A nanobody against Thermotoga maritima glucokinase

The nanobody covers a largely helical surface of Thermotoga maritima glucokinase, bordered by loops and rich in charged side chains. The structures and binding effects described here may be plausible, but all are computed and none is measured.

Target sequence: MPKLKLIGVDLGGTTFSVGLVSEDGKILKKVTRDTLVENGKEDVIRRIAETILEVSDGEEAPYVGIGSPGSIDRENGIVRFSPNFPDWHNVPLTDELAKRTGKKVFLENDANAFVLGEKWFGAGRGHDHIVALTLGTGIGGGVVTHGYLLTGRDGIGAELGHVVVEPNGPMCNCGTRGCLEAVASATAIRRFLREGYKKYHSSLVYKLAGSPEKADAKHLFDAARQGDRFALMIRDRVVDALARAVAGYIHIFNPEIVIIGGGISRAGEILFGPLREKVVDYIMPSFVGTYEVVASPLVEDAGILGAASIIKERIGG

Starting nanobody: EVQLVESGGGLVQPGGSLRLSCAASGFTFRWYDMYWVRQAPGKGLEWVSEISIDSGETKYPDSVKGRFTISRDNAKNTLYLQMNSLRPEDTAVYYCAREDYDYSSGEYTFDYRGQGTLVTVSS

Predicted starting complex, target first:
């Protein structure tokens, strides 16, 4: 019997990507386009549809999964609103794309799509209790419990990046202080490095970056591996914040696995070693040995694989 | 709420010593550089000492260098100032302050400070 091919759409504010994905999670074809939100929603939808048809030309791929930023109505396939698409208000995205492609289209929030990608194609395979975080510009999260995506009453649950880990800490874009995102995101790391330059300008971080404006998480972790005192101070703050949050998720969800993706997760053991040790400091003894903390294996393809996994989740496979 | 509570001030003769303490609460003390500042009668705020989060760097102006020692205990959320060889010109209200950075001015501010503790150096 021929294996079904899956179409995953990773919709972003700057670019979108469409991938043709085998049933076992192999990306067979990928096309990336500029989103061009300024041209209006009709143009964006048309260009996504054209790219879907291009990627699936000559293939048996009747289903599309879309991961989108923002608030979504997953049952009706509607994007309620998104900061990435300021003129999008209750856009019936799945219906519009189905009309143009002749395919059945499913929609999920991008952070939830990430945990589904891990469940179906990544480190979450074979697990019914999964917590996943992406550490990028912001911090997205998703939860699978009893094998099902946790969505909450209004479909907006699992905002894992907004648990408070530092009382009266750094300001978060959500309007509060001390959120995990405000301490452990790529944006937070850049802010700490910019703030620290006046006092810590001799740090290896700035030598590696060439300037405080260019200093980022890569330079931080490279300097930390070499024993740079300032880099280790910031790494320790990031690790402490992550450990406090992860301990909370462990207590609340009793997961089999905690999966950490996004650009920061590529730091490797300079991040994960201390993180695993520090989590133990914050959990009840009964939870020791009940979970694993791992880096996501999906890397740069996580968005497309997450989107494709929506299909597997919705059609029971 | 951020709280800083200074103690240990008092009246002392020239050449004497005092140890000031500052109890911190309402924030994660170990992630912030800390300061002592002082205000003499009729004067503005004067920086007295600075300590990094790991105690690896301490800084003093020439007026107190060699006489004052800043330290911190991150486990107890406490900042200290050991003041030796005190002089009448050290008479001031001493404040413990948390570092805060203002991006618009590019300057550190000391808006997070306590009520202070009075040190009087007089024969």
């Amino acid at each position: 019997m021929p294996k079904l091919k899956l179409i995953g759409v990773d919709l972003g504010g700057t670019t979108f990507s469409v991938g043709l994905v085998s049933e076992d999670g192999k990306i067979l074809k990928k096309v990336t386009r500029d989103t061009l939100v300024e041209n209006g929603k009709e143009d964006v939808i048309r260009r996504i549809a054209e790219t879907i048809l291009e990627v699936s030309d000559g293939e048996e791929a009747p289903y599309v999964g879309i991961g989108s930023p923002g608030s979504i109505d997953r049952e009706n396939g509607i994007v309620r609103f998104s900061p990435n698409f300021p003129d999008w208000h209750n856009v019936p995205l799945t219906d519009e794309l189905a009309k143009r492609t002749g395919k059945k289209v499913f929609l999920e929030n991008d952070a939830n799509a990430f945990v589904l990608g891990e469940k179906w194609f990544g480190a979450g395979r074979g697990h019914d209790h999964i917590v996943a975080l992406t550490l990028g510009t912001g911090i997205g999260g998703g939860v699978v419990t009893h094998g099902y995506l946790l969505t909450g009453r209004d479909g907006i649950g699992a905002e894992l990046g907004h648990v408070v880990v530092e009382p009266n800490g750094p300001m978060c874009n959500c309007g509060t202080r001390g959120c995990l995102e405000a301490v452990a995101s790529a944006t937070a790391i850049r802010r700490f490095l910019r703030e620290g330059y006046k006092k810590y300008h001799s740090s290896l971080v700035y030598k590696l970056a060439g300037s405080p404006e260019k200093a980022d998480a890569k330079h931080l972790f490279d300097a930390a591996r070499q024993g740079d005192r300032f880099a280790l101070m910031i790494r320790d703050r990031v690790v402490d914040a992550l450990a406090r949050a992860v301990a909370g998720y462990i207590h609340i969800f009793n997961p089999e696995i905690v999966i950490i993706g996004g650009g920061i997760s590529r730091a490797g053991e300079i991040l994960f070693g201390p993180l695993r040790e520090k989590v133990v400091d914050y959990i009840m003894p009964s939870f020791v040995g009940t979970y694993e903390v791992v880096a996501s294996p999906l890397v740069e393809d996580a968005g497309i694989l997450g989107a494709a996994s929506i299909i597997k989740e919705r059609i029971g496979g | 709420e951020v709280q800083l509570v200074e103690s240990g001030g008092g009246l002392v003769q020239p050449g004497g010593s005092l140890r000031l303490s500052c109890a911190a609460s309402g924030f994660t003390f170990r992630w912030y550089d800390m300061y002592w500042v002082r205000q003499a009668p009729g004067k503005g705020l004067e920086w007295v000492s600075e300590i990094s989060i790991d105690s690896g760097e301490t800084k003093y102006p020439d007026s107190v260098k060699g006489r004052f020692t800043i330290s911190r205990d991150n486990a107890k959320n406490t900042l200290y100032l050991q003041m030796n060889s005190l002089r009448p010109e050290d008479t001031a209200v001493y404040y413990c302050a948390r570092e805060d950075y203002d991006y618009s001015s590019g300057e550190y501010t000391f808006d997070y400070r306590g009520q202070g503790t009075l040190v009087t150096v007089s024969s």

Residues are numbered sequentially along each chain, without an antibody numbering scheme. Each mutant is made from, and compared with, the working design, meaning the best so far.

1. What happens with threonine in place of Tyr32, leucine in place of Ser52 and lysine in place of Tyr103? Tyr32 in CDR1 and Ser52 in CDR2 only graze the target. Tyr103 in CDR3 rests against target Arg191 and Glu195, hydrogen bonding to the latter. Result: Computed binding goes down sharply, and the starting design stays. No reliable pose emerges, so contacts cannot show which mutation is responsible.

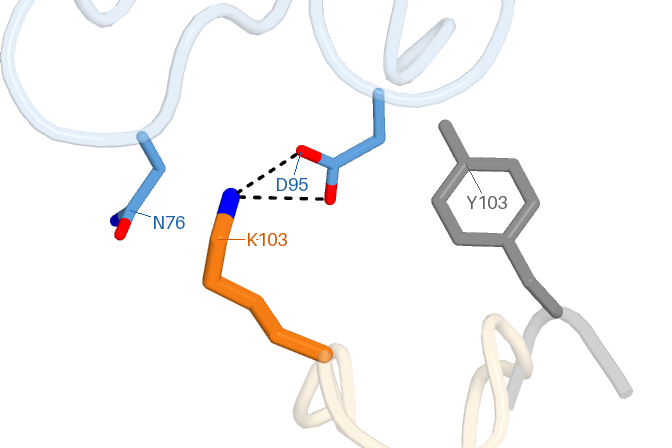
Lysine (new, orange) in place of Tyr103 (old, gray), with target Asn76 and Asp95 (blue) and the old binder overlaid on the new pose. These views use one predicted model apiece and draw its polar contacts as dashes; a bond that most other predictions lack is treated as absent in the text.

2. What follows from tyrosine in place of Glu57, glutamate in place of Lys59 and glutamate in place of Tyr103? In CDR2, Glu57 forms a salt bridge with target Arg229, while Lys59 has no lasting partner. Tyr103 lies against target Arg191 and Glu195. Result: This slightly better predicted binder becomes the working design. Tyr57 leans on target Lys199, Glu59 stays free and Glu103 brushes target Arg194. Binder Arg30 gains a salt bridge to target Asp240, though it also nears the like charge of Lys278. A more negative binder may suit this basic surface, but no mutation can be credited alone.

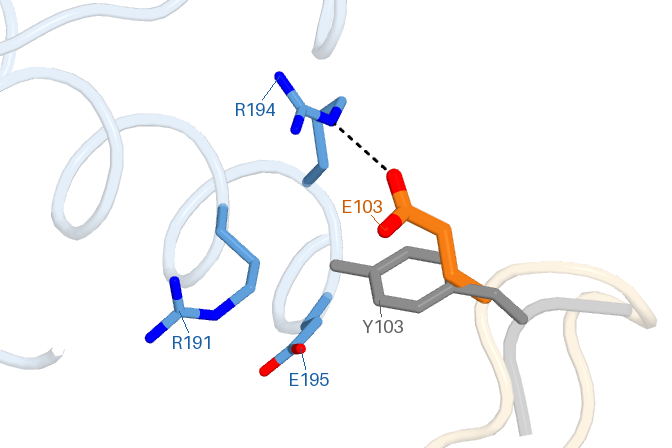
Glutamate in place of Tyr103, with target Arg191, Arg194 and Glu195.

3. How does the design fare with glutamate in place of Tyr57 and tryptophan in place of Glu99? Both old residues meet target Lys199, Glu99 through a salt bridge from CDR3. Result: The pair is predicted to weaken binding and is dropped. Glu57 still lies against the lysine, but Trp99 finds no stable partner, and binder Tyr101 leaves target Glu195. Losing the salt bridge is a likely cause.

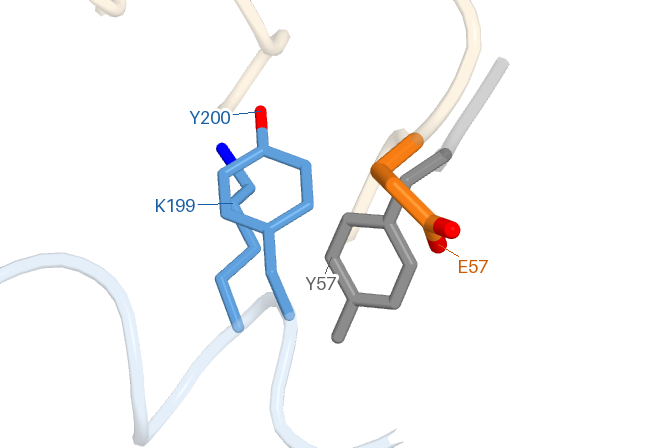
Glutamate in place of Tyr57, with target Lys199 and Tyr200.

4. What about tyrosine in place of Glu59 and alanine in place of framework Pro61? Neither old residue consistently touches the target. Result: Computed binding is about the same, and neither mutation is kept. Tyr59 skims target Lys199, binder Tyr57 loses its packing there, and Ala61 remains unengaged. These positions appear peripheral.

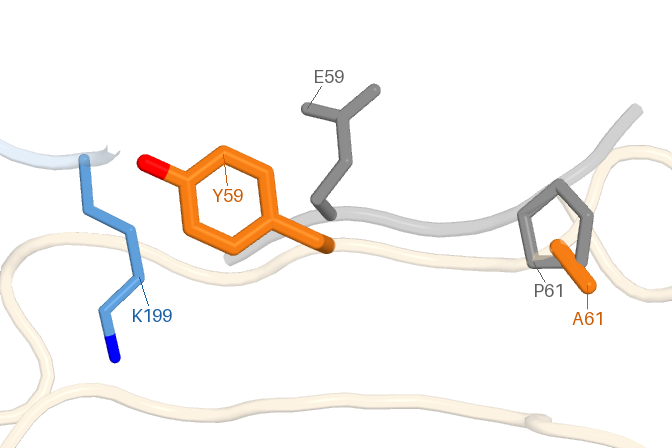
Tyrosine in place of Glu59 and alanine in place of Pro61, with target Lys199.

5. What is the effect of isoleucine in place of Thr28 and histidine in place of Tyr57? Thr28 in CDR1 just reaches target Glu166 and Pro167, and Tyr57 rests on target Lys199. Result: The mutant is expected to enhance affinity and becomes the working design. Ile28 settles against Glu166 and Pro167, while His57 only grazes target Tyr200 and binder Trp31 loses its packing on Glu166. Isoleucine plausibly covers the proline ring and the glutamate's carbon stem better than the smaller, polar threonine.

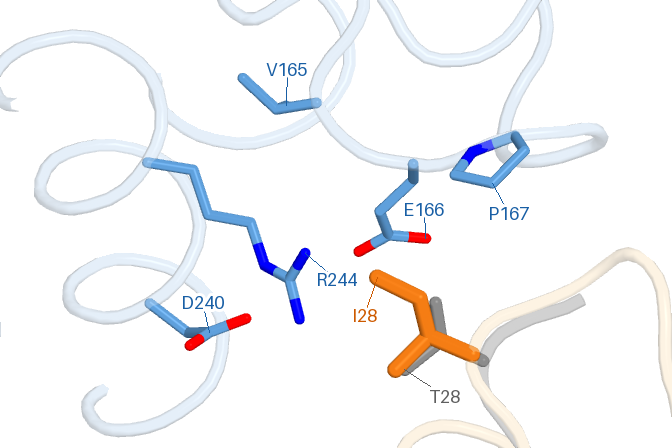
Isoleucine in place of Thr28, with target Val165, Glu166, Pro167, Asp240 and Arg244.

6. What comes of valine in place of Ile28, leucine in place of Ile53 and tyrosine in place of His57? Ile28 covers target Glu166 and Pro167, Ile53 in CDR2 sits on target Met233, and His57 brushes target Tyr200. Result: The mutant is a poorer predicted binder and is set aside. Val28 packs against Glu166 but no longer Pro167, Leu53 keeps Met233, and Tyr57 has no regular partner. The shorter valine may contribute, as may leucine's different shape.

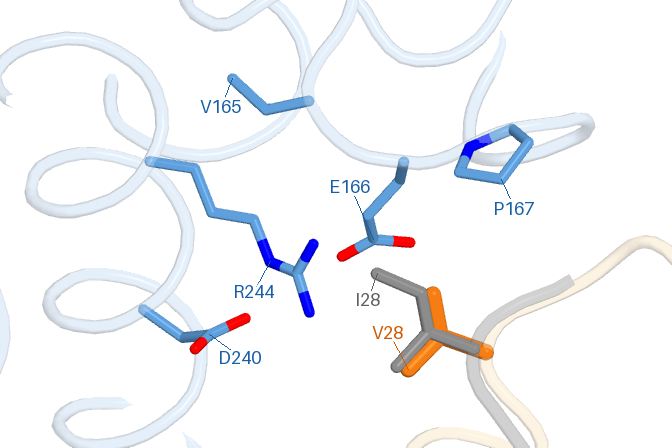
Valine in place of Ile28, with target Val165, Glu166, Pro167, Asp240 and Arg244.

7. What does tyrosine in place of His57 do alone? The histidine lightly touches target Tyr200. Result: It is predicted to be harmless but brings no gain, so His57 stays. Tyr57 lies against target Lys199 and Tyr200 and hydrogen bonds to Ser202, while polar contacts elsewhere are both gained and lost. Since the two rings perform alike, Ile28 probably explains the gain in mutant 5.

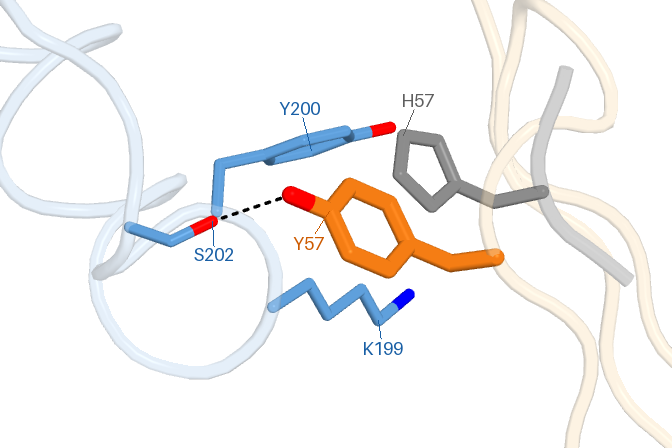
Tyrosine in place of His57, with target Lys199, Tyr200 and Ser202.

8. What happens with threonine in place of Ile53, tyrosine in place of His57 and lysine in place of Glu59? Ile53 contacts target Met233, His57 grazes target Tyr200, and Glu59 is free. Result: Computed binding goes down slightly, and the working design stands. Thr53 still meets Met233, Tyr57 skims target Lys199 and Lys59 is unengaged. Binder Glu107 loses its salt bridge to target Lys198. Either a less hydrophobic partner for methionine or the added positive charge could account for the dip.

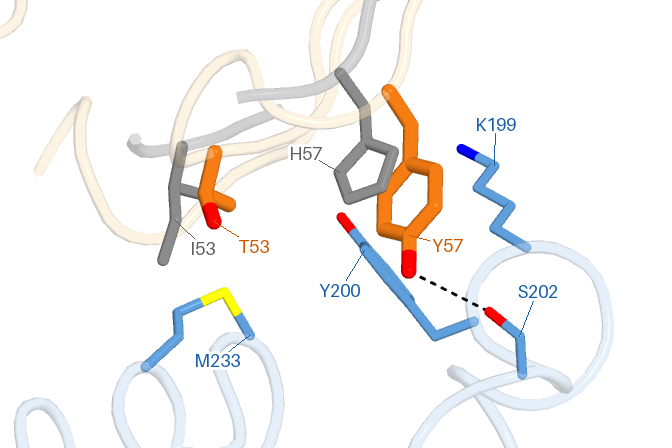
Threonine in place of Ile53 and tyrosine in place of His57, with target Lys199, Tyr200, Ser202 and Met233.

9. And with histidine in place of Ile53, again alongside tyrosine in place of His57 and lysine in place of Glu59? The main existing contact is still that of Ile53 with target Met233. Result: This combination is expected to reduce affinity greatly and is discarded. His53 presses against target Tyr200 and Met233, and Tyr57 against Lys199. Only position 53 differs from mutant 8, which points to histidine. Its rigid, polar ring probably suits this nonpolar spot poorly, despite the added contact.

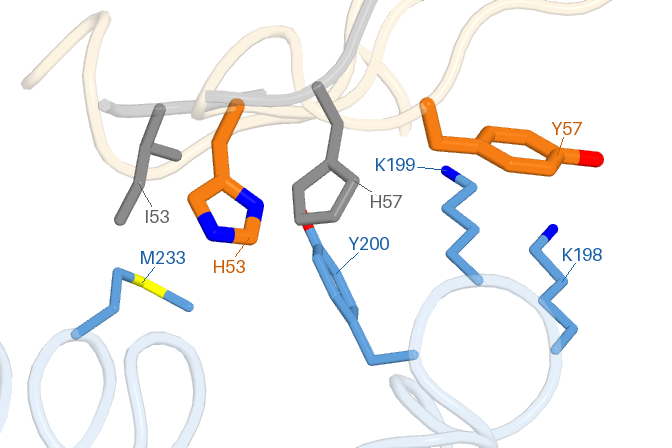
Histidine in place of Ile53 and tyrosine in place of His57, with target Lys198, Lys199, Tyr200 and Met233.

10. How does the design respond to asparagine in place of Ser52 and tyrosine in place of His57? Both old residues make only glancing contact with target Tyr200. Result: The pair is predicted to strengthen binding and enters the working design. Asn52 hydrogen bonds to Tyr200, and Tyr57 rests on target Lys199. Tyrosine alone is neutral in mutant 7, so the gain likely comes from asparagine, whose amide reaches farther than serine's hydroxyl.

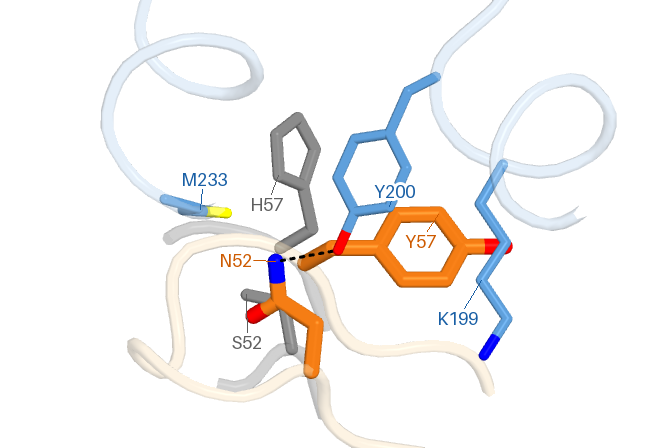
Asparagine in place of Ser52 and tyrosine in place of His57, with target Lys199, Tyr200 and Met233.

11. What follows from serine in place of Asn52, leucine in place of Ile53 and histidine in place of Tyr112? Asn52 bonds to target Tyr200, Ile53 sits on target Met233, and Tyr112 in CDR3 brushes target Arg177. Result: The mutant is a slightly poorer predicted binder and is not kept. Ser52 scarcely reaches Tyr200, Leu53 stays on Met233, and His112 makes no lasting contact. The lost hydrogen bond may contribute, but its effect is not isolated.

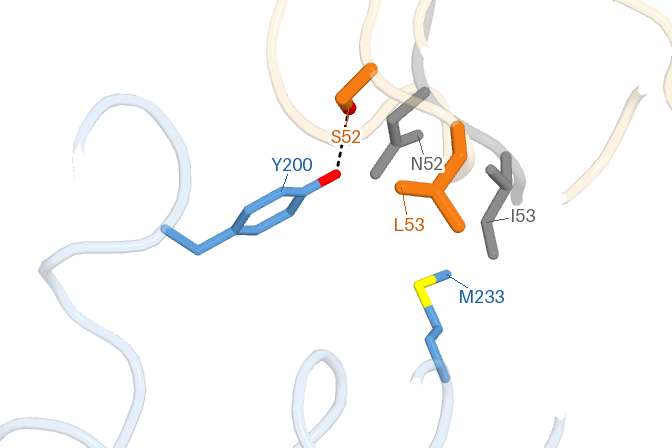
Leucine in place of Ile53 and serine in place of Asn52, with target Tyr200 and Met233.

12. What does arginine in place of Tyr32 do? In the working design, this tyrosine hydrogen bonds to target Glu166. Result: The mutation is predicted to be harmful, so Tyr32 remains. Arg32 bonds to the backbone of target Asn168, while binder Arg98 loses its own bond there. The new charge also sits near target Arg237, so repulsion probably adds to the cost of the lost bonds.

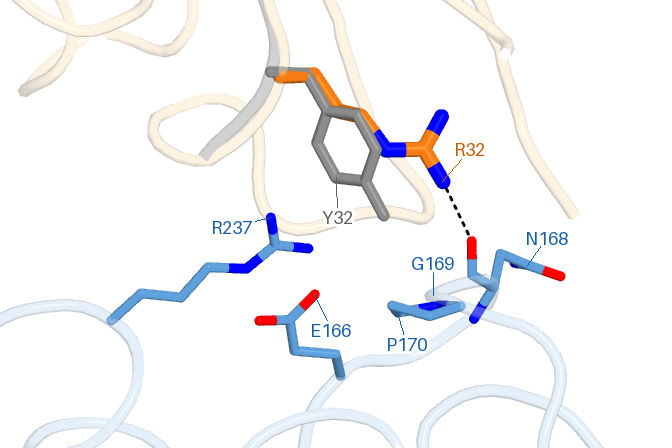
Arginine in place of Tyr32, with target Glu166, Asn168, Gly169, Pro170 and Arg237.

13. What about serine in place of Asn52, glutamate in place of Asp100 and histidine in place of Tyr112? Asn52 bonds to target Tyr200, Asp100 in CDR3 has no stable partner, and Tyr112 grazes target Arg177. Result: Computed binding goes down, and the mutant is dropped. Glu100 forms a salt bridge with Arg177, Ser52 only skims Tyr200, and His112 is free. Binder Tyr32, Glu50 and Asp54 lose their respective contacts with target Glu166, Lys199 and Met233. These scattered losses seem to outweigh the new charge pair.

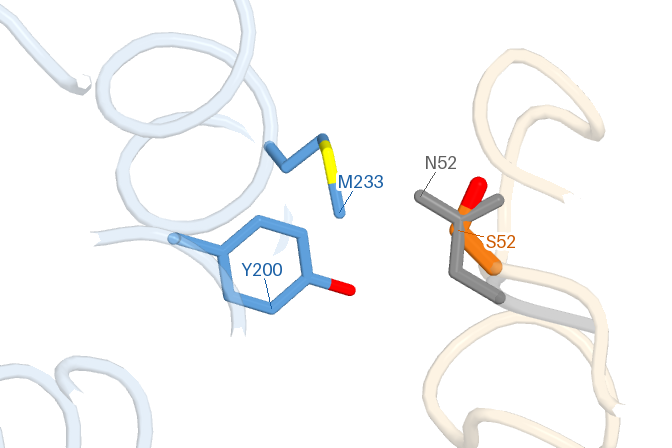
Serine in place of Asn52, with target Tyr200 and Met233.

14. What comes of serine in place of Asn52, methionine in place of Ile53 and histidine in place of Tyr112? The old residues meet target Tyr200, Met233 and, faintly, Arg177. Result: Predicted affinity hardly changes, and the working design stays. Ser52 now lies against Tyr200 and Met53 against Met233, with His112 unengaged. Only position 53 differs from mutant 11, suggesting that flexible methionine fits a little better than leucine and may offset the loss of asparagine.

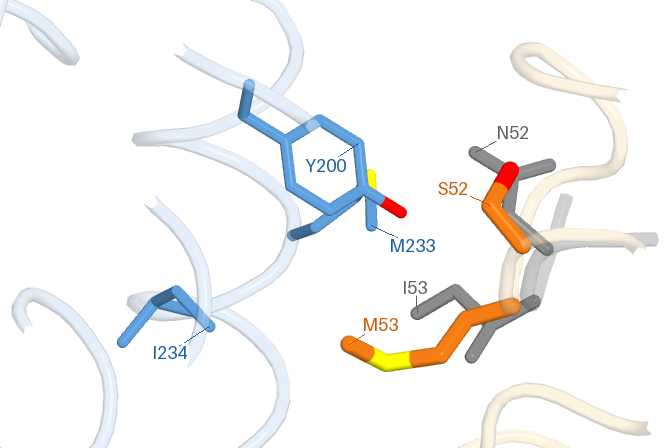
Serine in place of Asn52 and methionine in place of Ile53, with target Tyr200, Met233 and Ile234.

The best design overall is mutant 10, which differs from the start by Ile28, Asn52, Tyr57, Glu59 and Glu103. It is a far better predicted binder than the starting nanobody, and its interface is modelled with moderate confidence.

Final sequence: EVQLVESGGGLVQPGGSLRLSCAASGFIFRWYDMYWVRQAPGKGLEWVSEINIDSGYTEYPDSVKGRFTISRDNAKNTLYLQMNSLRPEDTAVYYCAREDYDESSGEYTFDYRGQGTLVTVSS

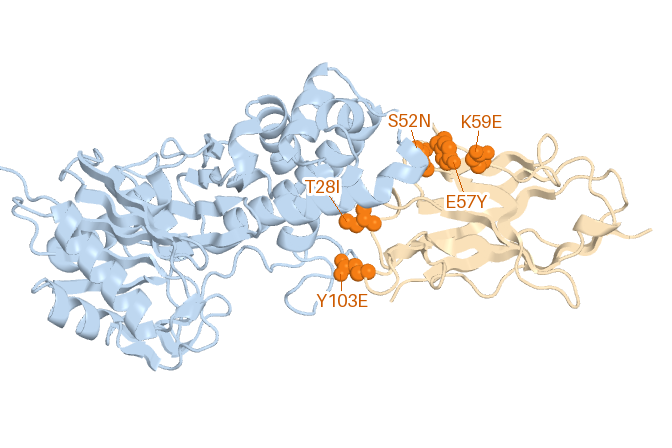
The final complex, with the target pale blue, the binder pale orange and the side chains that differ from the start as orange spheres.

The predictions favor a binder with nonpolar side chains in two places: isoleucine at 28 against target Glu166 and Pro167, and isoleucine or perhaps methionine at 53 against target Met233. They also favor hydrogen bonds from Tyr32 to target Glu166 and from Asn52 to target Tyr200. In the final model, binder Trp31 lies across target Asp236, Arg237 and Asp240, and binder Arg30 pairs with Asp240. Acidic binder residues meet the target's positive charges, with Asp33, Glu50 and Glu99 around Lys199 and Asp54 beside Arg229. Position 57 accepts tyrosine or histidine. The predictions argue against histidine at 53, arginine at 32 and, less certainly, shortening Ile28 or giving up a salt bridge to target Lys199.